A surface that mixes greasy side chains with positive charges poses a double problem: a binder has to cover the hydrophobic groups without stranding the charged ones away from water. The target here, a BadM/Rrf2 family transcriptional regulator from Candidatus Magasanikbacteria, presented such a surface to a 120-residue nanobody.

Target sequence: MLQFNKEVDYALQLLLALKSLPEGQLLSLRNFSKGSKISFLFLQRIAFKLKNSGIVKSVKGAQGGYYLAQKPQKITFKNVVDSLEGECVVANCLRAGFCCEKQKTCKVHDVFFNINTKILEYLSAINLGTIANYDK

Starting nanobody: QVQLQESGGGLVQAGGSLRLSCAASGSISSDSLMGWYRQAPGKQRELVAAISGDGETDYANSVKGRFTISRDNAANTVYLQMNSLKPEDTAVYYCNVLLMGSDSDEAEYWGQGTQVTVSS

A model of the two together, with the target as the first chain:
């Protein structure tokens, strides 16, 4: 069954909150946790992955917090999924390093490859600016 | 710089218990997050439980009331007590550490995983 995990959902909520920040302000994960009712520990993990991927940046200290490292239009849905889940595939036989004796002759593999390619194209076409536009 | 070694996995009958341990070699600050993830065949890796250095915990809904995470900061070790095990808990369990320090010291580490199999 195709679905994104909760990390992707919560990451999008965090990113939309970062996008909405007034100029010069930083977002406190502790405060966002209280308002969104998302676990602070879960948000710390999400923010770590987004920072490691270059999507967000942080400022340490009592006056610190998080902000977007890129313009919203540059942050694709595929970028977000990759930073949280790693390789996005519809079947295990598409993963890098997968070893299957039938892989060279498997017709089903080719079908899954084509489907996966279309899905990745679509995820790359959606960005943080586009998501906000859909809300309107 | 940090190596994680899981232990305590194995085969157990439904309703049984297991205790997972993960020892970290190297320096881990009290600001670090430690946790357990699991991955069943054909499923994505999911967070099972996490614990901060000051003892704040979080659990997946599917394990609340059955699993307990704990941490010994002096030993750099995290534990997962798994009670009332179900066949659905069958997975490879991975230890995870997020080093949360100054910007230059932040890193994520994973263990190699330990198999937990719950037979009916």
């Amino acid at each position: 069954m195709l679905q994104f995990n909760k990390e992707v959902d919560y990451a999008l909520q965090l990113l939309l909150a970062l996008k909405s920040l007034p100029e010069g302000q930083l977002l406190s994960l502790r405060n966002f946790s209280k308002g969104s009712k998302i676990s602070f520990l879960f948000l710390q993990r999400i923010a770590f992955k987004l920072k490691n991927s270059g999507i967000v940046k942080s400022v340490k200290g009592a006056q610190g917090g998080y902000y977007l490292a890129q313009k919203p239009q540059k942050i694709t849905f595929k970028n977000v999924v990759d930073s949280l889940e790693g390789e996005c595939v519809v079947a295990n036989c598409l993963r890098a390093g997968f070893c299957c004796e039938k892989q060279k002759t498997c017709k089903v593999h080719d079908v899954f490859f084509n489907i996966n390619t279309k899905i990745l194209e679509y995820l790359s076409a959606i960005n943080l600016g586009t998501i906000a536009n859909y809300d309107k | 710089q940090v190596q994680l070694q899981e232990s305590g996995g194995g085969l157990v009958q439904a309703g049984g218990s297991l205790r997972l341990s993960c020892a970290a070699s190297g320096s881990i600050s009290s600001d670090s997050l430690m946790g357990w993830y699991r991955q069943a065949p054909g499923k994505q890796r999911e967070l099972v439980a996490a614990i901060s250095g000051d003892g704040e915990t979080d659990y997946a809904n599917s394990v609340k009331g059955r699993f307990t995470i704990s941490r010994d900061n002096a030993a750099n070790t995290v534990y997962l007590q798994m009670n009332s095990l179900k066949p659905e808990d069958t997975a490879v369990y991975y230890c995870n550490v997020l080093l949360m320090g100054s910007d230059s010291d932040e890193a994520e580490y994973w263990g190699q995983g330990t198999q937990v199999t719950v037979s009916s």

All structures and binding effects here are model predictions, and experiments might show something different. Residues are numbered sequentially along each chain, not by an antibody scheme. Each round mutated the parent, meaning the best design so far, within its binding loops CDR1, CDR2 and CDR3.

## Round 1: Leu99 and Glu108

The first mutations were leucine 99 to valine and glutamate 108 to arginine, both in CDR3. The starting nanobody had no reliable placement on the target, so neither residue had assignable contacts. In this variant, predicted binding was weaker than in the parent. Its placement was also uncertain, leaving the loss unexplained.

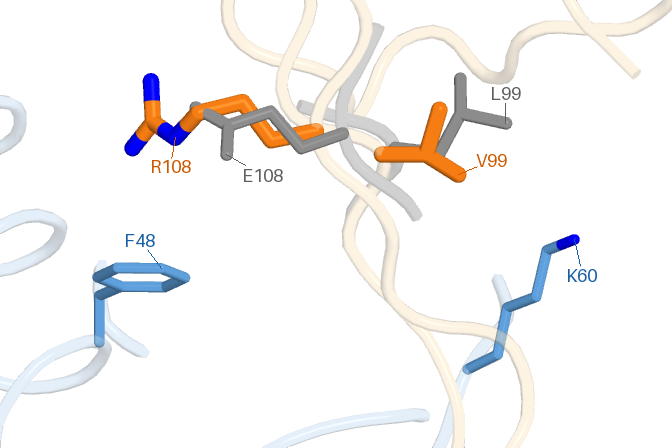
Leucine 99 to valine and glutamate 108 to arginine, with the old binder laid onto the new pose, old side chains gray, new ones orange, and target Phe48 and Lys60 blue. Throughout, dashed lines are the polar contacts of just the one model drawn; the text goes by what most predictions agree on, which may be fewer bonds.

## Round 2: Leu33 and Asp103

Next came leucine 33 to tyrosine in CDR1 and aspartate 103 to valine in CDR3, again with no known partners. The pair was predicted to hurt binding. No trustworthy pose emerged to show why.

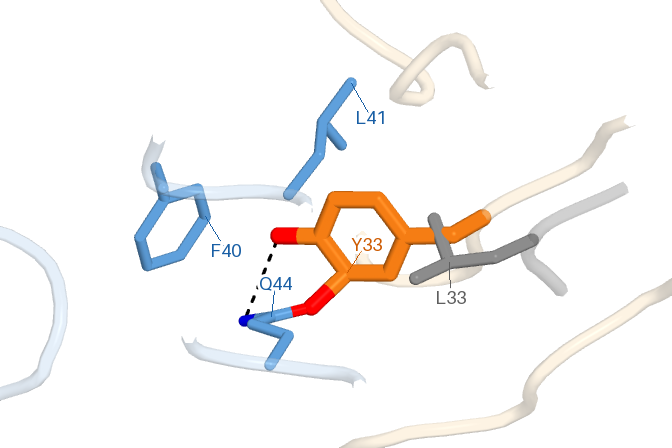
Leucine 33 to tyrosine, with target Phe40, Leu41 and Gln44.

## Round 3: Asp58 and Leu98

The same unplaced parent received aspartate 58 to threonine in CDR2 and leucine 98 to tryptophan in CDR3. The computed outcome for target engagement was a loss. The geometry remained too doubtful to blame either the missing charge or the added bulk.

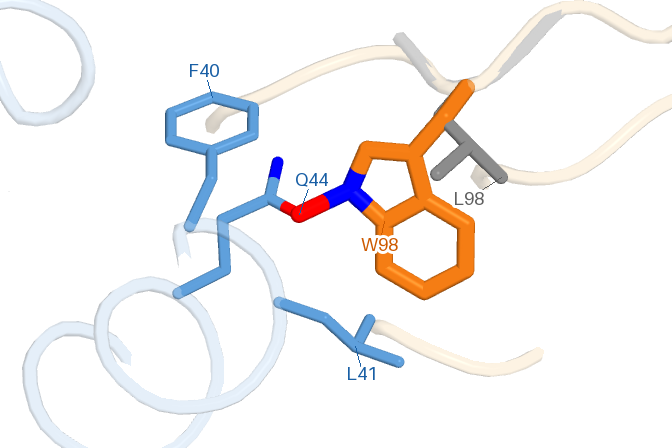
Leucine 98 to tryptophan, with the old binder laid onto the new pose beside target Phe40, Leu41 and Gln44.

## Round 4: Leu33 and Ala107

Leucine 33 to isoleucine was paired with alanine 107 to proline in CDR3, still without contacts to go on. These mutations undermined the modelled interaction. The pose stayed unresolved, and the starting sequence remained the parent.

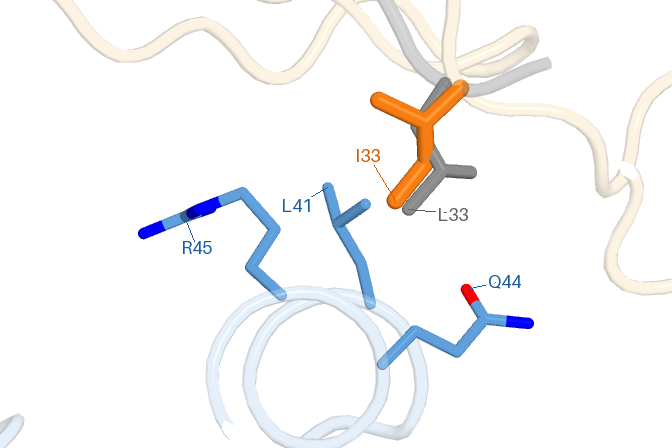
Leucine 33 to isoleucine, with target Leu41, Gln44 and Arg45.

## Round 5: Ser52

A single mutation, serine 52 to asparagine, altered a CDR2 residue with no established partner. In this variant, the nanobody's predicted hold on the target was far stronger, and it became the parent.

A credible pose appeared, with Asn52 resting against target Leu41 and hydrogen bonding to target Gln44. Asparagine's amide reaches farther than serine's hydroxyl, which probably let it meet Gln44 while covering some of the neighbouring hydrophobic surface.

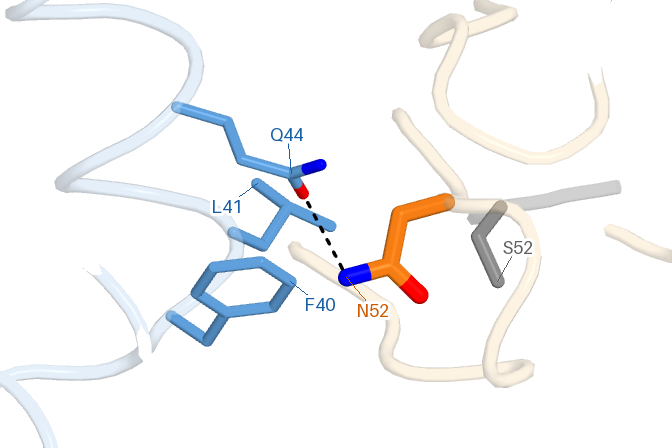
Serine 52 to asparagine, with target Phe40, Leu41 and Gln44.

## Round 6: Met100

Methionine 100 to aspartate replaced a CDR3 side chain that lay against target Gln44 and Phe48. Predicted binding was far weaker than in the parent.

Asp100 formed a salt bridge with target Lys51 and a backbone hydrogen bond to target Lys60. The pose shifted, however, and despite other new contacts, nanobody Leu33 lost target Arg45 while Asn52 and Glu56 lost target Leu41. The new charge pairing apparently could not repay the disrupted packing.

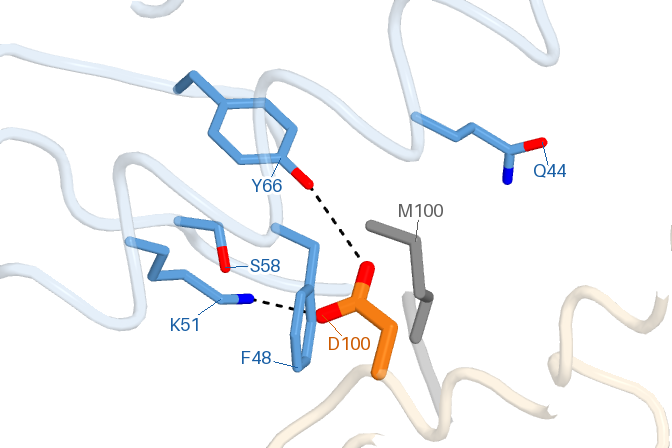
Methionine 100 to aspartate, with target Gln44, Phe48, Lys51, Ser58 and Tyr66.

## Round 7: Leu98 and Glu108

Leucine 98 to isoleucine and glutamate 108 to glutamine changed two CDR3 residues that both touched target Phe48. Together they helped predicted binding and were carried forward.

Both replacements stayed on the ring. Nanobody Ser102 gained a backbone hydrogen bond to target Lys51, while Met100 and Glu106 left Phe48. A neutral amide may suit an aromatic neighbour better than a carboxylate, or isoleucine may fit more neatly; this round could not separate the two.

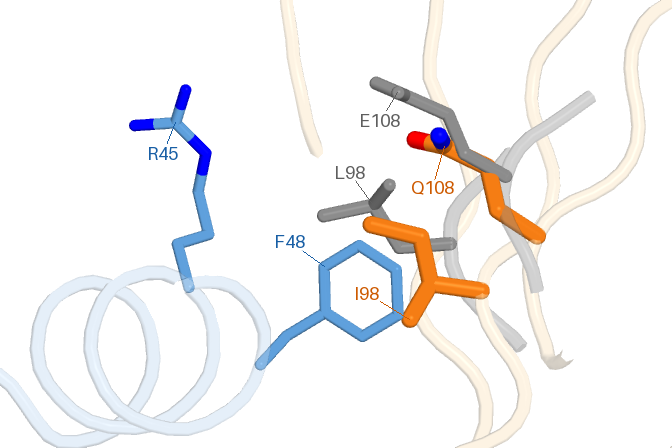
Leucine 98 to isoleucine and glutamate 108 to glutamine, with target Arg45 and Phe48.

## Round 8: Asp54 and Gln108

Aspartate 54 to glycine in CDR2 came with glutamine 108 to glutamate. Asp54 had formed a salt bridge with target Arg30, and Gln108 had leaned on target Phe48. The result for modelled engagement was a loss.

Gly54 made no lasting contact, while Glu108 stayed on Phe48. Nanobody Glu56 took over Arg30, but the hydrogen bonds from Asn52, Glu56 and Ser102 to the target disappeared. A looser CDR2 and the restored charge beside Phe48 were both plausible causes.

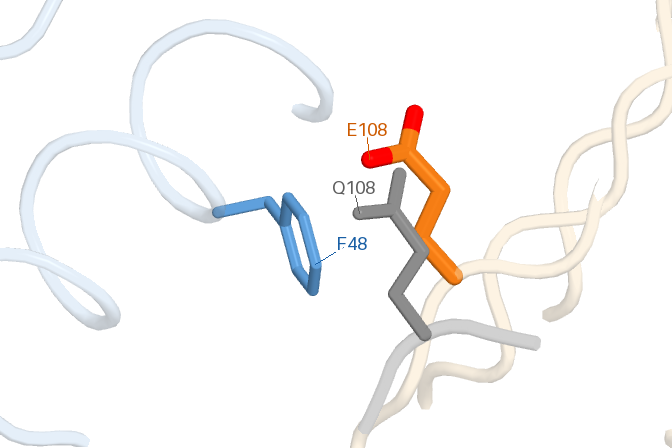
Glutamine 108 to glutamate, with target Phe48.

## Round 9: Asn52

Asparagine 52 to arginine revisited the residue touching target Leu41 and Gln44. The mutation severely undermined the predicted interaction.

Arg52 kept both contacts and added target Phe40, but its positive charge sat close to target Arg30. Repulsion likely outweighed the extra packing and the salt bridges gained elsewhere.

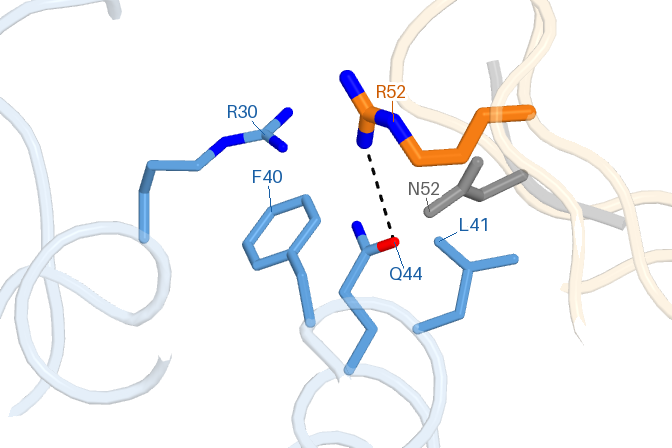
Asparagine 52 to arginine, with target Arg30, Phe40, Leu41 and Gln44.

## Round 10: Asp58 and Ser104

This round combined aspartate 58 to glutamate with serine 104 to glycine. Asp58 had paired with target Arg45, while Ser104 in CDR3 only grazed target Lys51. The variant's computed hold was stronger, making it the new parent.

Glu58 kept the salt bridge and also reached target Phe42. Gly104 had no stable contact, but its neighbour Asp103 paired with Lys51, and framework Leu47 settled against Arg45. The longer acid, a more pliable CDR3, or both may have contributed.

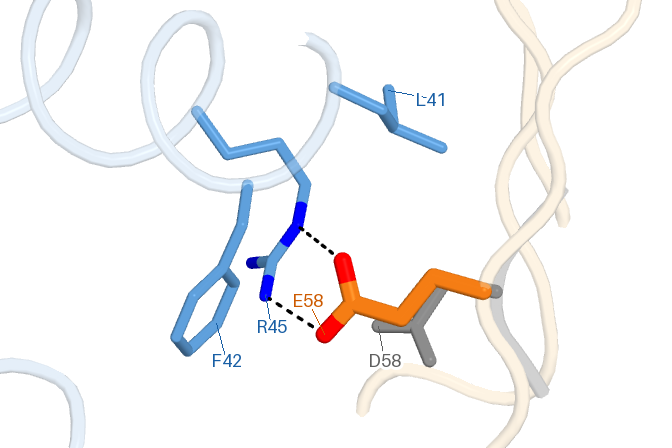
Aspartate 58 to glutamate, with target Leu41, Phe42 and Arg45.

## Round 11: Asn52 and Glu58

Asparagine 52 to threonine and glutamate 58 to aspartate shortened two CDR2 side chains. The first had contacted target Leu41 and Gln44, the second target Phe42 and Arg45. Binding was predicted to be much weaker than in the parent.

The nanobody could no longer be placed reliably. Because Asp58 had supported a pose earlier, suspicion fell on Thr52, a short hydroxyl residue like the original serine, although it was not tested alone.

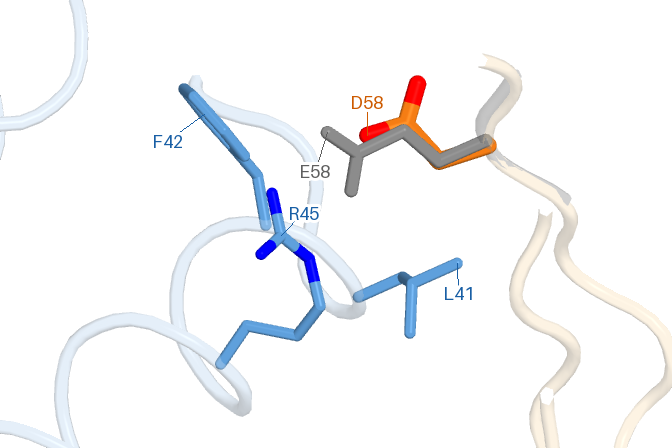
Glutamate 58 to aspartate, with the variant laid onto the parent's pose beside target Leu41, Phe42 and Arg45.

## Round 12: Leu33

Leucine 33 to isoleucine returned, this time alone. In the parent, Leu33 nestled against target Leu41, Gln44 and Arg45. The change hurt predicted binding badly.

Ile33 touched the same three residues, while nanobody Leu47 lost Arg45 and Glu106 gained target Phe48. Those differences hardly explained so large a drop. Isoleucine branches closer to the backbone and may simply have fitted less well.

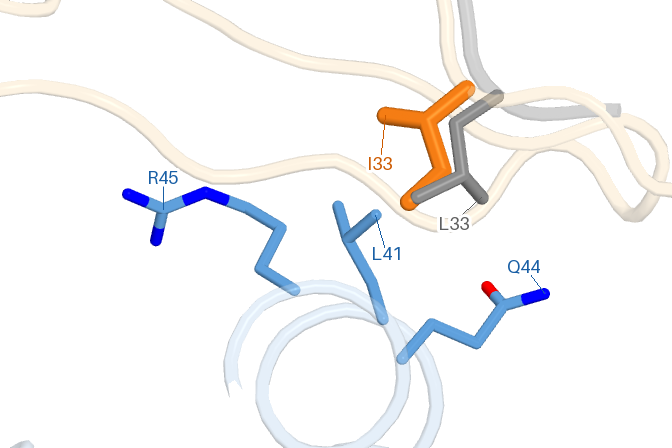
Leucine 33 to isoleucine, with target Leu41, Gln44 and Arg45.

## Round 13: Ser102 and Glu106

In CDR3, serine 102 to glutamate accompanied glutamate 106 to aspartate. Ser102 had made a backbone hydrogen bond to target Lys51, and Glu106 had no consistent partner. Computed engagement was essentially unchanged, so the parent stayed.

Glu102 kept that bond and added a salt bridge with target Lys60, while Asp106 remained unengaged. Salt bridges often barely repay the cost of shedding water, which may have applied here.

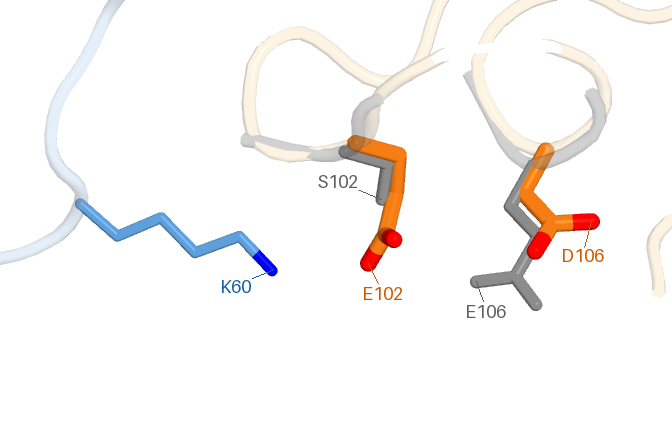
Serine 102 to glutamate and glutamate 106 to aspartate, with target Lys60.

## Round 14: Met100 and Glu106

Methionine 100 to phenylalanine was combined with glutamate 106 to aspartate. Met100 had touched target Gln44 and made a backbone hydrogen bond to target Lys51, while Glu106 was free. The modelled interaction was about as strong as before, and the parent was retained.

Phe100 stayed on Gln44, its backbone bond moving to target Lys60. Asp106 met target Phe48 and paired with Lys51, which nanobody Asp103 released. Gains and losses seemed to cancel.

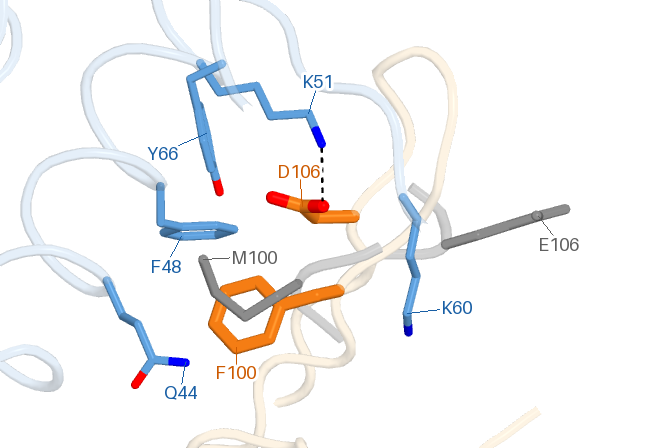
Methionine 100 to phenylalanine and glutamate 106 to aspartate, with target Gln44, Phe48, Lys51, Lys60 and Tyr66.

## Round 15: Asp54 and Thr57

Aspartate 54 to glutamine and threonine 57 to arginine both fell in CDR2, where Asp54 had paired with target Arg30 and Thr57 had brushed target Leu41. The variant's predicted hold was weaker.

Gln54 only skimmed target Arg30 and Phe40, and Arg57 stayed marginal. Nanobody Glu56 again switched to Arg30, and both it and Asn52 lost their contacts with Leu41. A more positive loop probably suited this basic surface poorly, though neither mutation was isolated.

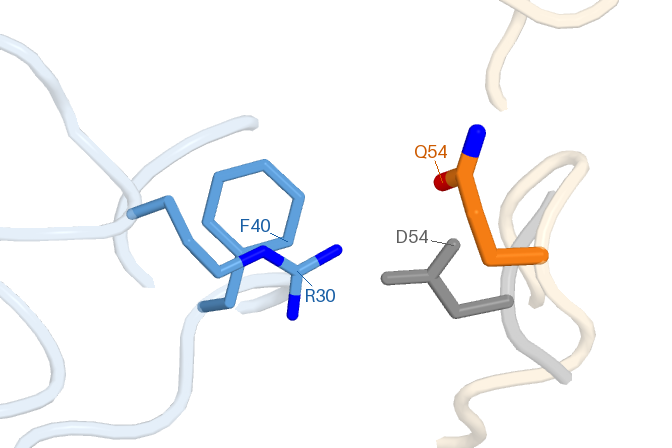
Aspartate 54 to glutamine, with target Arg30 and Phe40.

## The resulting design

The best design came from round 10. It carried serine 52 to asparagine, aspartate 58 to glutamate, leucine 98 to isoleucine, serine 104 to glycine and glutamate 108 to glutamine. Its predicted binding was far better than the starting nanobody's, with moderate confidence in the interface.

Final sequence: QVQLQESGGGLVQAGGSLRLSCAASGSISSDSLMGWYRQAPGKQRELVAAINGDGETEYANSVKGRFTISRDNAANTVYLQMNSLKPEDTAVYYCNVILMGSDGDEAQYWGQGTQVTVSS

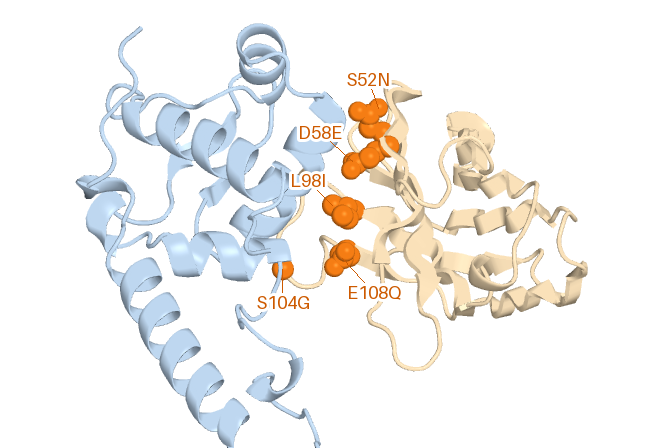
The final complex, with the target pale blue, the nanobody pale orange and side chains that differ from the start as orange spheres.

## What this target wants

The predictions favored close packing on the target's helical stretch from Leu41 to Phe48. Nanobody Leu33 lay across target Leu41, Gln44 and Arg45, supported by Ala50 on Leu41 and Leu47 on Arg45. Position 52 did best with asparagine, a compact neutral amide that bonded to target Gln44. Nanobody Ile98 and Gln108 covered target Phe48, and position 100 accepted a large nonpolar side chain, either methionine or phenylalanine.

Around that core, they favored nanobody acids facing target bases: Asp54 with Arg30, Glu58 with Arg45 and Asp103 with Lys51. Backbone hydrogen bonds tied nanobody residues 100 to 102 to target Lys51 and Lys60, and Glu56 bonded to the backbone of target Leu41.

They argued against isoleucine at 33, arginine or a short hydroxyl residue at 52, aspartate at 100 and, less certainly, removing the acid at 54. Extra salt bridges brought no predicted gain when the packing and hydrogen bonds around target Leu41 and Gln44 were lost in exchange.